# Reshaping an antibody against a bacterial nucleoid-associated protein

A glutamate sits at the very end of a helix, just before the chain continues into a strand. It marks the bend in the site that an antibody Fv covers on our target, the bacterial nucleoid-associated protein UY92_C0014G0096.

Target sequence: MFNKLKQFKDLRDQAKELQSKLAEETVTVKTAGDKVILTLDGNLTLTALAIDDDLLSPDKKTKLQEAIKEAHADALKKIQRIMAMKMKEMGGLPNIPGLS

Starting antibody: VH: QVQLQQSDAELVKPGASVKISCKASGYTFTDNEMHWAKQKPEQGLEWIGYIIPEGGVAKYNEKFKGKATLTADKSSSTAYMQLNSLTSEDSAVYFCKRGRVGHWGQGTTLTVSS VL: DIQMTQSPASLSVSVGETVTITCRASENINNELAWYQQKQGKSPQLLVYAADNLYDGVPSRFSGSGSGTQYSLKINSLQSEDFGSYYCQHQGLDTYTFGGGTRLEIK

Structure prediction before any mutation:
Amino acid sequence: MFNKLKQFKDLRDQAKELQSKLAEETVTVKTAGDKVILTLDGNLTLTALAIDDDLLSPDKKTKLQEAIKEAHADALKKIQRIMAMKMKEMGGLPNIPGLS
Amino acid sequence: QVQLQQSDAELVKPGASVKISCKASGYTFTDNEMHWAKQKPEQGLEWIGYIIPEGGVAKYNEKFKGKATLTADKSSSTAYMQLNSLTSEDSAVYFCKRGRVGHWGQGTTLTVSS
Amino acid sequence: DIQMTQSPASLSVSVGETVTITCRASENINNELAWYQQKQGKSPQLLVYAADNLYDGVPSRFSGSGSGTQYSLKINSLQSEDFGSYYCQHQGLDTYTFGGGTRLEIK
Repeated sequence: MFNKLKQFKDLRDQAKELQSKLAEETVTVKTAGDKVILTLDGNLTLTALAIDDDLLSPDKKTKLQEAIKEAHADALKKIQRIMAMKMKEMGGLPNIPGLS
Repeated sequence: QVQLQQSDAELVKPGASVKISCKASGYTFTDNEMHWAKQKPEQGLEWIGYIIPEGGVAKYNEKFKGKATLTADKSSSTAYMQLNSLTSEDSAVYFCKRGRVGHWGQGTTLTVSS
Repeated sequence: DIQMTQSPASLSVSVGETVTITCRASENINNELAWYQQKQGKSPQLLVYAADNLYDGVPSRFSGSGSGTQYSLKINSLQSEDFGSYYCQHQGLDTYTFGGGTRLEIK
């Protein structure tokens, strides 16, 4: 009984530490010839988005949407590597729901 | 570990310009925006803006447009803030900060005095 | 432009007391708010991010709460090392507005 309560507290503390470390980590990616620049953090929050004015007209709508979609996909791939690296640095295989 | 080392304190005359540096280490400089903030003595913090080093794109608090210019040098992992047309109102400690959830530089004291 | 109204501006309290500091945003900021502590002569230090996530290494006597336009930082059982200044900050994509700050002093 006592060991299970300590084990639960330890897992909670490890999850909080991981979340904090992931919130500090970011990746920045560029698409559409540097006209879309996107930053994503390790908890998948969009933290920066810069769009060149050349893409802010109605006839560029589809190009802008595809550039953002591509940047987001690229950032997610890079975040997966960061998640794996941070879990390795914390000394273990994760048993935390929601992590790949 | 992440470190942000800012340039030394500056004493300058009104009307001059100054360029404050923030050298980053311990992370990939191009993966994160760099923020700048101003704090006058015994006053609160003001956000100046940020720069995205990867593209060299800066965003500014409207209050600081024309006063501050943010740049970054990827080869030296150093962000810069230039302040122009200095007055006594620009006397403050200036901080750089990595991203939204991240580390702060130690601060650079700017004194504008006749 | 999003404005952040932080209160109180200063507070004089004793060790062991519970303190609440508030920030009100001029519009819904969807929990995009951080809390910082700043000791005299030092850089600010993160306490809470995304309104209610306690940053790793911050004592559990600190907590953040709120939603929409109203947010709070609570300090239970104040310690002598907790005296200093506190700031909230909205963290949007294009704007990063600080509250006016709260100076927490020993009574």

All structures and binding effects here are computed, and none is measured at the bench. Numbering runs sequentially along each chain, and antibody residues carry a VH or VL label. Each variant is compared with the parent, the best design so far.

## 1. VL position 53

The swap is VL asparagine 53 to lysine, in CDR-L2, where the asparagine only grazes target Gln19. The predicted hold on the target is much looser. The variant has no reliable placement, so contacts cannot explain the drop.

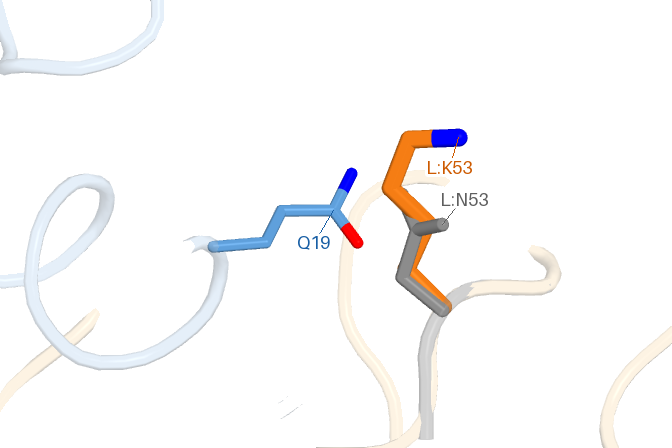
VL asparagine 53 to lysine is overlaid on the parent's pose, with the old side chain gray, the new one orange and target Gln19 blue. Here and below, any dashes link polar atoms that lie close in one sampled model; the discussion ignores those that don't recur across predictions.

## 2. VH position 100

VH Arg100, in CDR-H3, hydrogen-bonds to the backbone of target Leu46 and rests against Thr47. With arginine 100 changed to isoleucine, the antibody is expected to bind far less strongly. No dependable pose emerges. Isoleucine may lack the reach needed here, as well as a hydrogen-bonding tip.

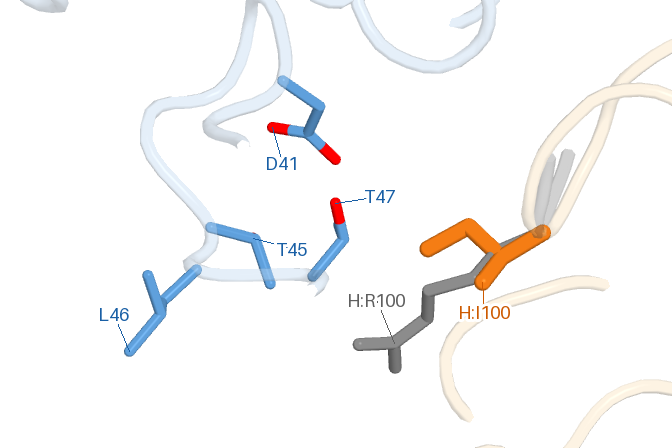
VH arginine 100 to isoleucine is overlaid on the parent's pose near target Leu46 and Thr47.

## 3. VH position 32

Next comes VH asparagine 32 to glutamine, in CDR-H1. The asparagine touches and hydrogen-bonds to target Thr26. The computed outcome is a loss, and the pose is uncertain. Glutamine keeps the amide, but its extra carbon may push that group out of position.

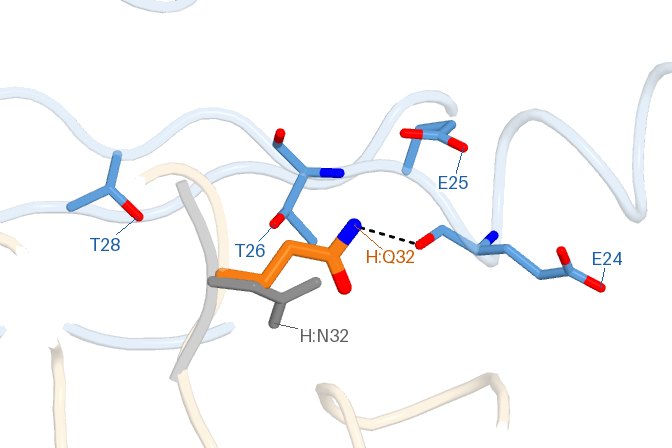
VH asparagine 32 to glutamine is shown near target Glu24, Glu25, Thr26 and Thr28.

## 4. VH position 57

VH valine 57 to glycine removes a CDR-H2 side chain that lies against target Ala50. The modelled grip is much looser, with no settled pose. Glycine gives up nonpolar surface and may also make the loop floppier.

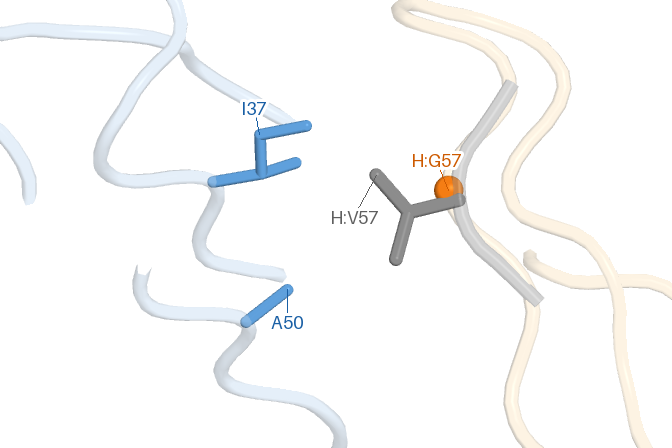
VH valine 57 to glycine is overlaid on the parent's pose near target Ile37 and Ala50.

## 5. VL positions 93 and 95

This variant pairs VL leucine 93 to isoleucine with VL threonine 95 to histidine, both in CDR-L3. The leucine covers target Leu46, Thr47 and Ala48, while the threonine has no lasting contact. Binding is predicted to be far weaker, and the pose is unresolved. Isoleucine's earlier branch may fit poorly, though the histidine could also be responsible.

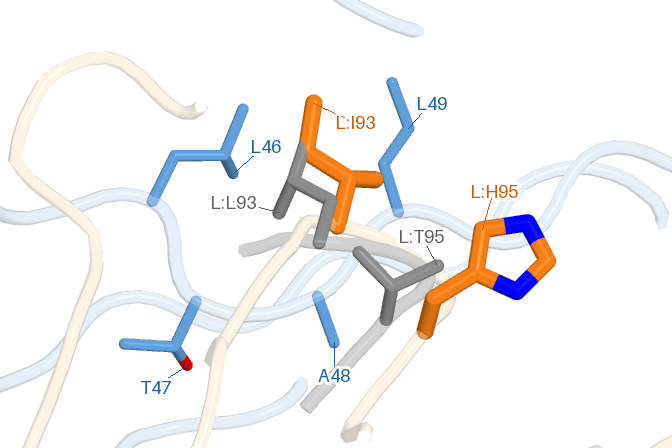
VL leucine 93 to isoleucine and threonine 95 to histidine are shown with target Leu46 through Leu49.

## 6. VH positions 99 and 101, VL position 53

Here VH glycine 99 to asparagine and VH valine 101 to isoleucine join VL asparagine 53 to lysine. The glycine has no steady partner, the valine meets target Ala23 and Glu24, and the asparagine skims Gln19. The computed result is a gain, and all three swaps enter the parent.

VH Asn99 hydrogen-bonds to target Thr26 and the Glu24 backbone, which VH Arg98 releases. VH Ile101 keeps valine's partners, VL Lys53 leans on target Gln19, and VH Glu33 now reaches target Thr39 and Thr47. The new hydrogen bonds plausibly help, but no swap can be credited individually. The lysine fared badly alone, so context matters.

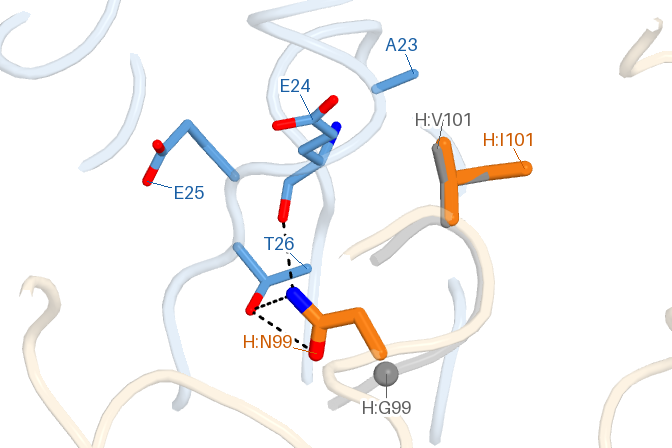
VH valine 101 to isoleucine and glycine 99 to asparagine are shown with target Ala23 through Thr26.

## 7. VH position 52

VH isoleucine 52 to valine shortens a CDR-H2 side chain resting on target Ile37 and Ala48. The predicted hold is much looser. Valine keeps Ile37 and trades Ala48 for Thr28. It may fill the space less well, although this modest shift hardly explains so large a drop.

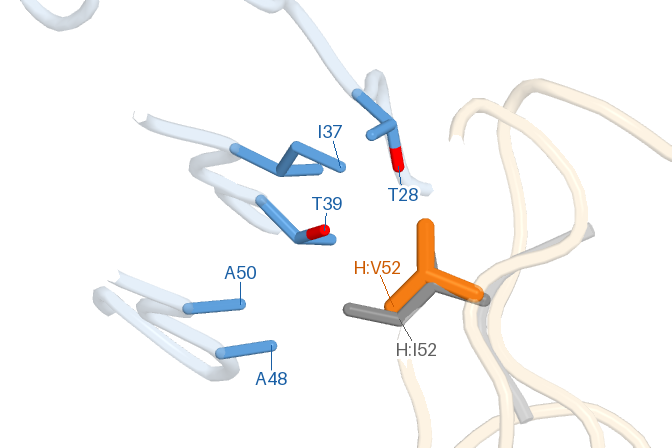
VH isoleucine 52 to valine is shown near target Thr28, Ile37 and Ala48.

## 8. VH position 101

VH Ile101 sits against target Ala23 and Glu24. Changing isoleucine 101 to arginine is expected to make binding far weaker. No trustworthy pose results. Despite the nearby glutamate, a long charged chain probably suits the spot beside alanine less than a compact nonpolar one.

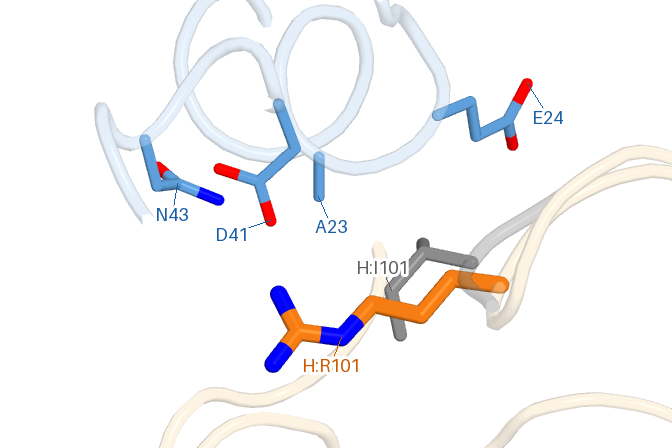
VH isoleucine 101 to arginine is shown near target Ala23, Glu24, Asp41 and Asn43.

## 9. VH position 55 and VL position 55

The swaps are VH glycine 55 to alanine and VL tyrosine 55 to lysine. The glycine brushes target Ile37, while the tyrosine touches Ser20 and hydrogen-bonds to Glu24. The modelled outcome is a gain, and both are carried forward.

VH Ala55 settles against target Ile37, and VL Lys55 forms a salt bridge with Glu24. VL Asp56 also pairs with target Lys21, while VH Ile52 leaves Ala48. Added nonpolar contact and better charge matching may both contribute.

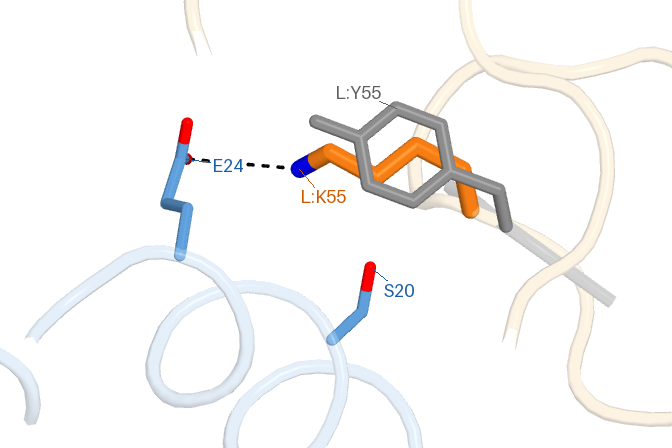
VL tyrosine 55 to lysine is shown with target Ser20 and Glu24.

## 10. VH position 33

VH glutamate 33 to leucine replaces a CDR-H1 residue that touches target Thr39 and hydrogen-bonds to Thr47. The predicted hold is tighter, making this the new parent. VH Leu33 gives up the hydrogen bond and nestles against target Thr39 and Ala48. This uncharged patch likely prefers a hydrocarbon chain to a carboxylate, which is costly to take out of water.

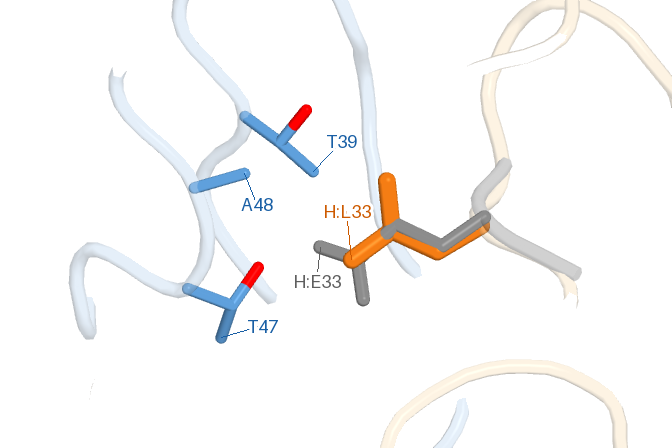
VH glutamate 33 to leucine is shown with target Thr39, Thr47 and Ala48.

## 11. VH position 98 and VL position 49

VH arginine 98 to glycine accompanies VL tyrosine 49 to tryptophan. The arginine forms a salt bridge with target Glu25. The framework tyrosine hydrogen-bonds to the backbone of target Gln19 and Ser20 and lies against Ala23. The variant is expected to bind far less strongly, and its placement is unclear. Either the missing charge or a bulkier ring without its hydroxyl could be the cause.

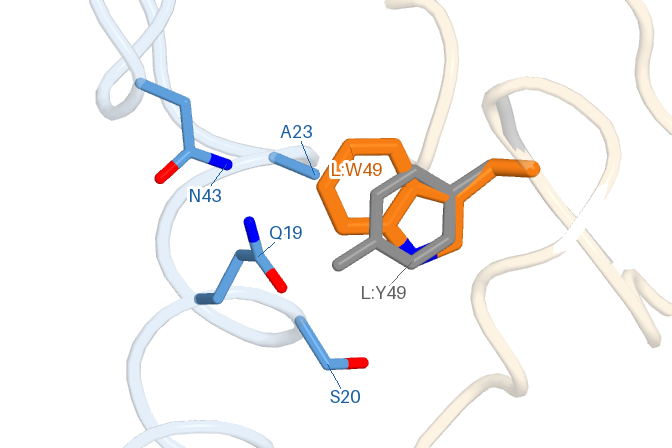
VL tyrosine 49 to tryptophan is overlaid on the parent's pose near target Gln19, Ser20 and Ala23.

## 12. VH position 32

The swap is VH asparagine 32 to leucine, where the asparagine still hydrogen-bonds to target Thr26. The computed outcome is a large loss, without a credible pose. Leucine has a similar shape but cannot make that bond. Together with glutamine's result, this suggests that both polarity and length matter.

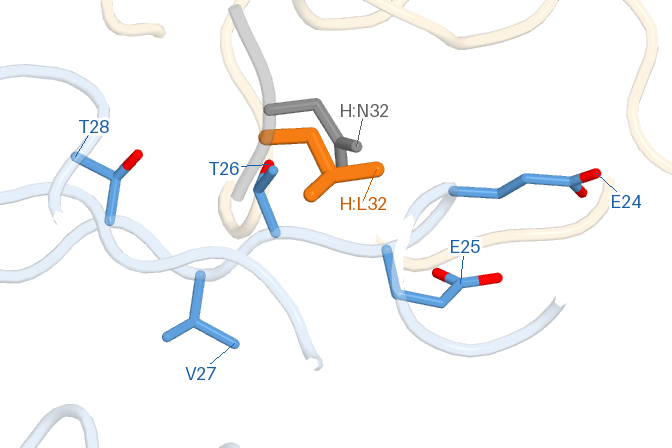
VH asparagine 32 to leucine is shown beside target Glu24 through Thr28.

## 13. VH positions 32, 99 and 103

This variant combines VH asparagine 32 to tyrosine, asparagine 99 to histidine and histidine 103 to asparagine. Both original asparagines hydrogen-bond to target Thr26, and the original histidine just reaches Glu24. The modelled grip is much looser.

VH Tyr32 hydrogen-bonds along target Glu24 through Thr26, VH His99 turns to Thr47, and VH Asn103 finds no steady partner. Meanwhile VH Leu33 loses target Thr39 and Ala48, and VH Asp31 loses a salt bridge to Lys78. The larger rings may win new bonds at the expense of the surrounding fit.

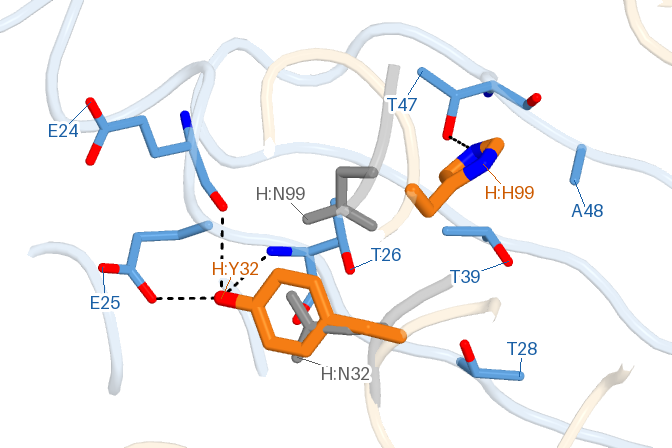
VH asparagine 32 to tyrosine and asparagine 99 to histidine are shown near target Glu24, Glu25, Thr26 and Thr47.

## 14. VH position 57, VL positions 30 and 55

The swaps are VH valine 57 to threonine, VL asparagine 30 to glycine and VL lysine 55 to tyrosine. The valine lightly touches target Ile37 and Ala50, the asparagine has no regular contact, and the lysine pairs with Glu24. Predicted binding is far weaker, and the pose is in doubt. Giving up the salt bridge may hurt, but its effect cannot be separated from the other swaps.

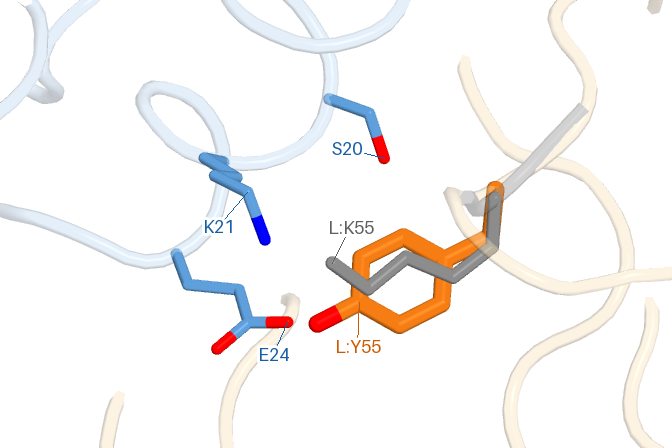
VL lysine 55 to tyrosine is overlaid on the parent's pose near target Ser20, Lys21 and Glu24.

## 15. VH positions 50 and 100, VL position 93

VH tyrosine 50 to leucine, VH arginine 100 to serine and VL leucine 93 to valine come together. The old residues rest on target Ala48, Thr47 and the Leu46 to Ala48 stretch, respectively. The computed result is a large loss. VH Leu50 and Ser100 make no lasting contact, and VL Val93 only skims the surface. The shorter side chains probably leave this stretch poorly covered.

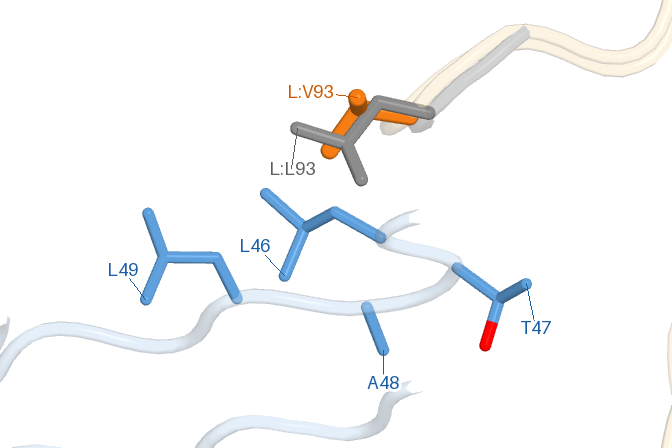
VL leucine 93 to valine is shown with target Leu46 through Leu49.

## 16. VH positions 52, 100 and 101

Here the swaps are VH isoleucine 52 to arginine, arginine 100 to lysine and isoleucine 101 to asparagine. The old residues contact target Ile37, Thr47 and Ala23, respectively. The predicted hold is much looser, with no convincing pose. Polar groups facing Ile37 and Ala23 are plausible culprits, though the lysine may contribute.

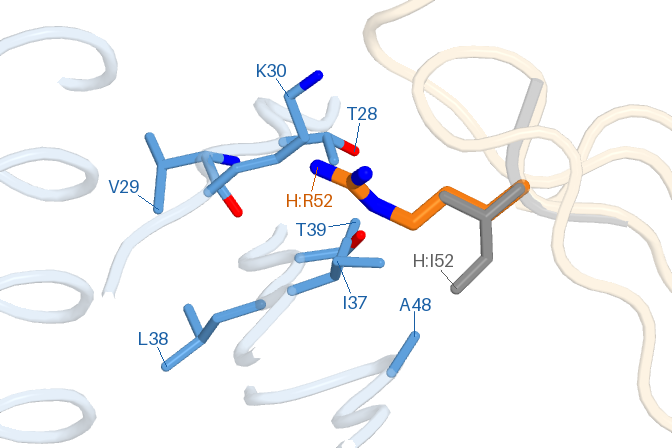
VH isoleucine 52 to arginine is overlaid on the parent's pose near target Thr28, Lys30, Ile37 and Ala48.

## What the predictions favor

Variant 10 is the best overall, with a confidently modelled interface and much stronger predicted binding than the start. It carries the swaps to VH Leu33, Ala55, Asn99 and Ile101, and to VL Lys53 and Lys55.

Final antibody: VH: QVQLQQSDAELVKPGASVKISCKASGYTFTDNLMHWAKQKPEQGLEWIGYIIPEAGVAKYNEKFKGKATLTADKSSSTAYMQLNSLTSEDSAVYFCKRNRIGHWGQGTTLTVSS VL: DIQMTQSPASLSVSVGETVTITCRASENINNELAWYQQKQGKSPQLLVYAADKLKDGVPSRFSGSGSGTQYSLKINSLQSEDFGSYYCQHQGLDTYTFGGGTRLEIK

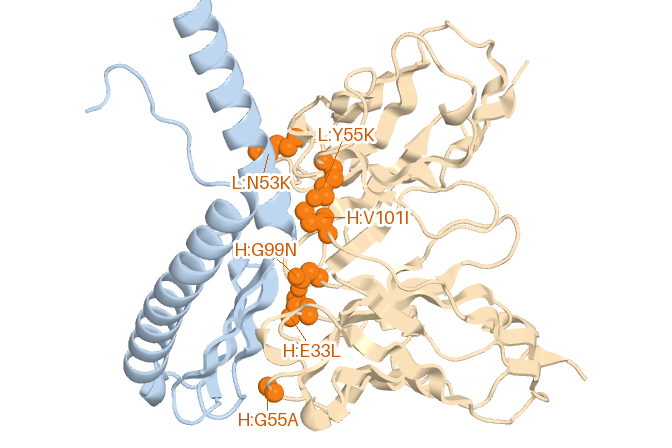
The final complex shows the target in pale blue, the antibody in pale orange and the changed side chains as orange spheres.

The predictions favor nonpolar cover over target Ile37, Thr39 and Leu46 to Ala48, supplied by VH Leu33, Tyr50, Ile52 and Ala55 and by VL Leu93, with VH Arg100 reaching Thr47. On the helix, target Ala23 suits compact, nonpolar VH Ile101, alongside VL Tyr49.

Target Thr26 favors short hydrogen-bonding partners, VH Asn32 and Asn99. Opposite charges complete the interface: VL Lys55 and VH Arg98 meet target Glu24 and Glu25, while VL Asp56, VH Glu54 and VH Asp31 meet target Lys21, Lys30 and Lys78.

The predictions argue against trimming side chains that cover the strands, placing charge at VH positions 33 or 101, and making VH Asn32 longer or nonpolar. A new hydrogen bond appears worthwhile only when the surrounding fit survives.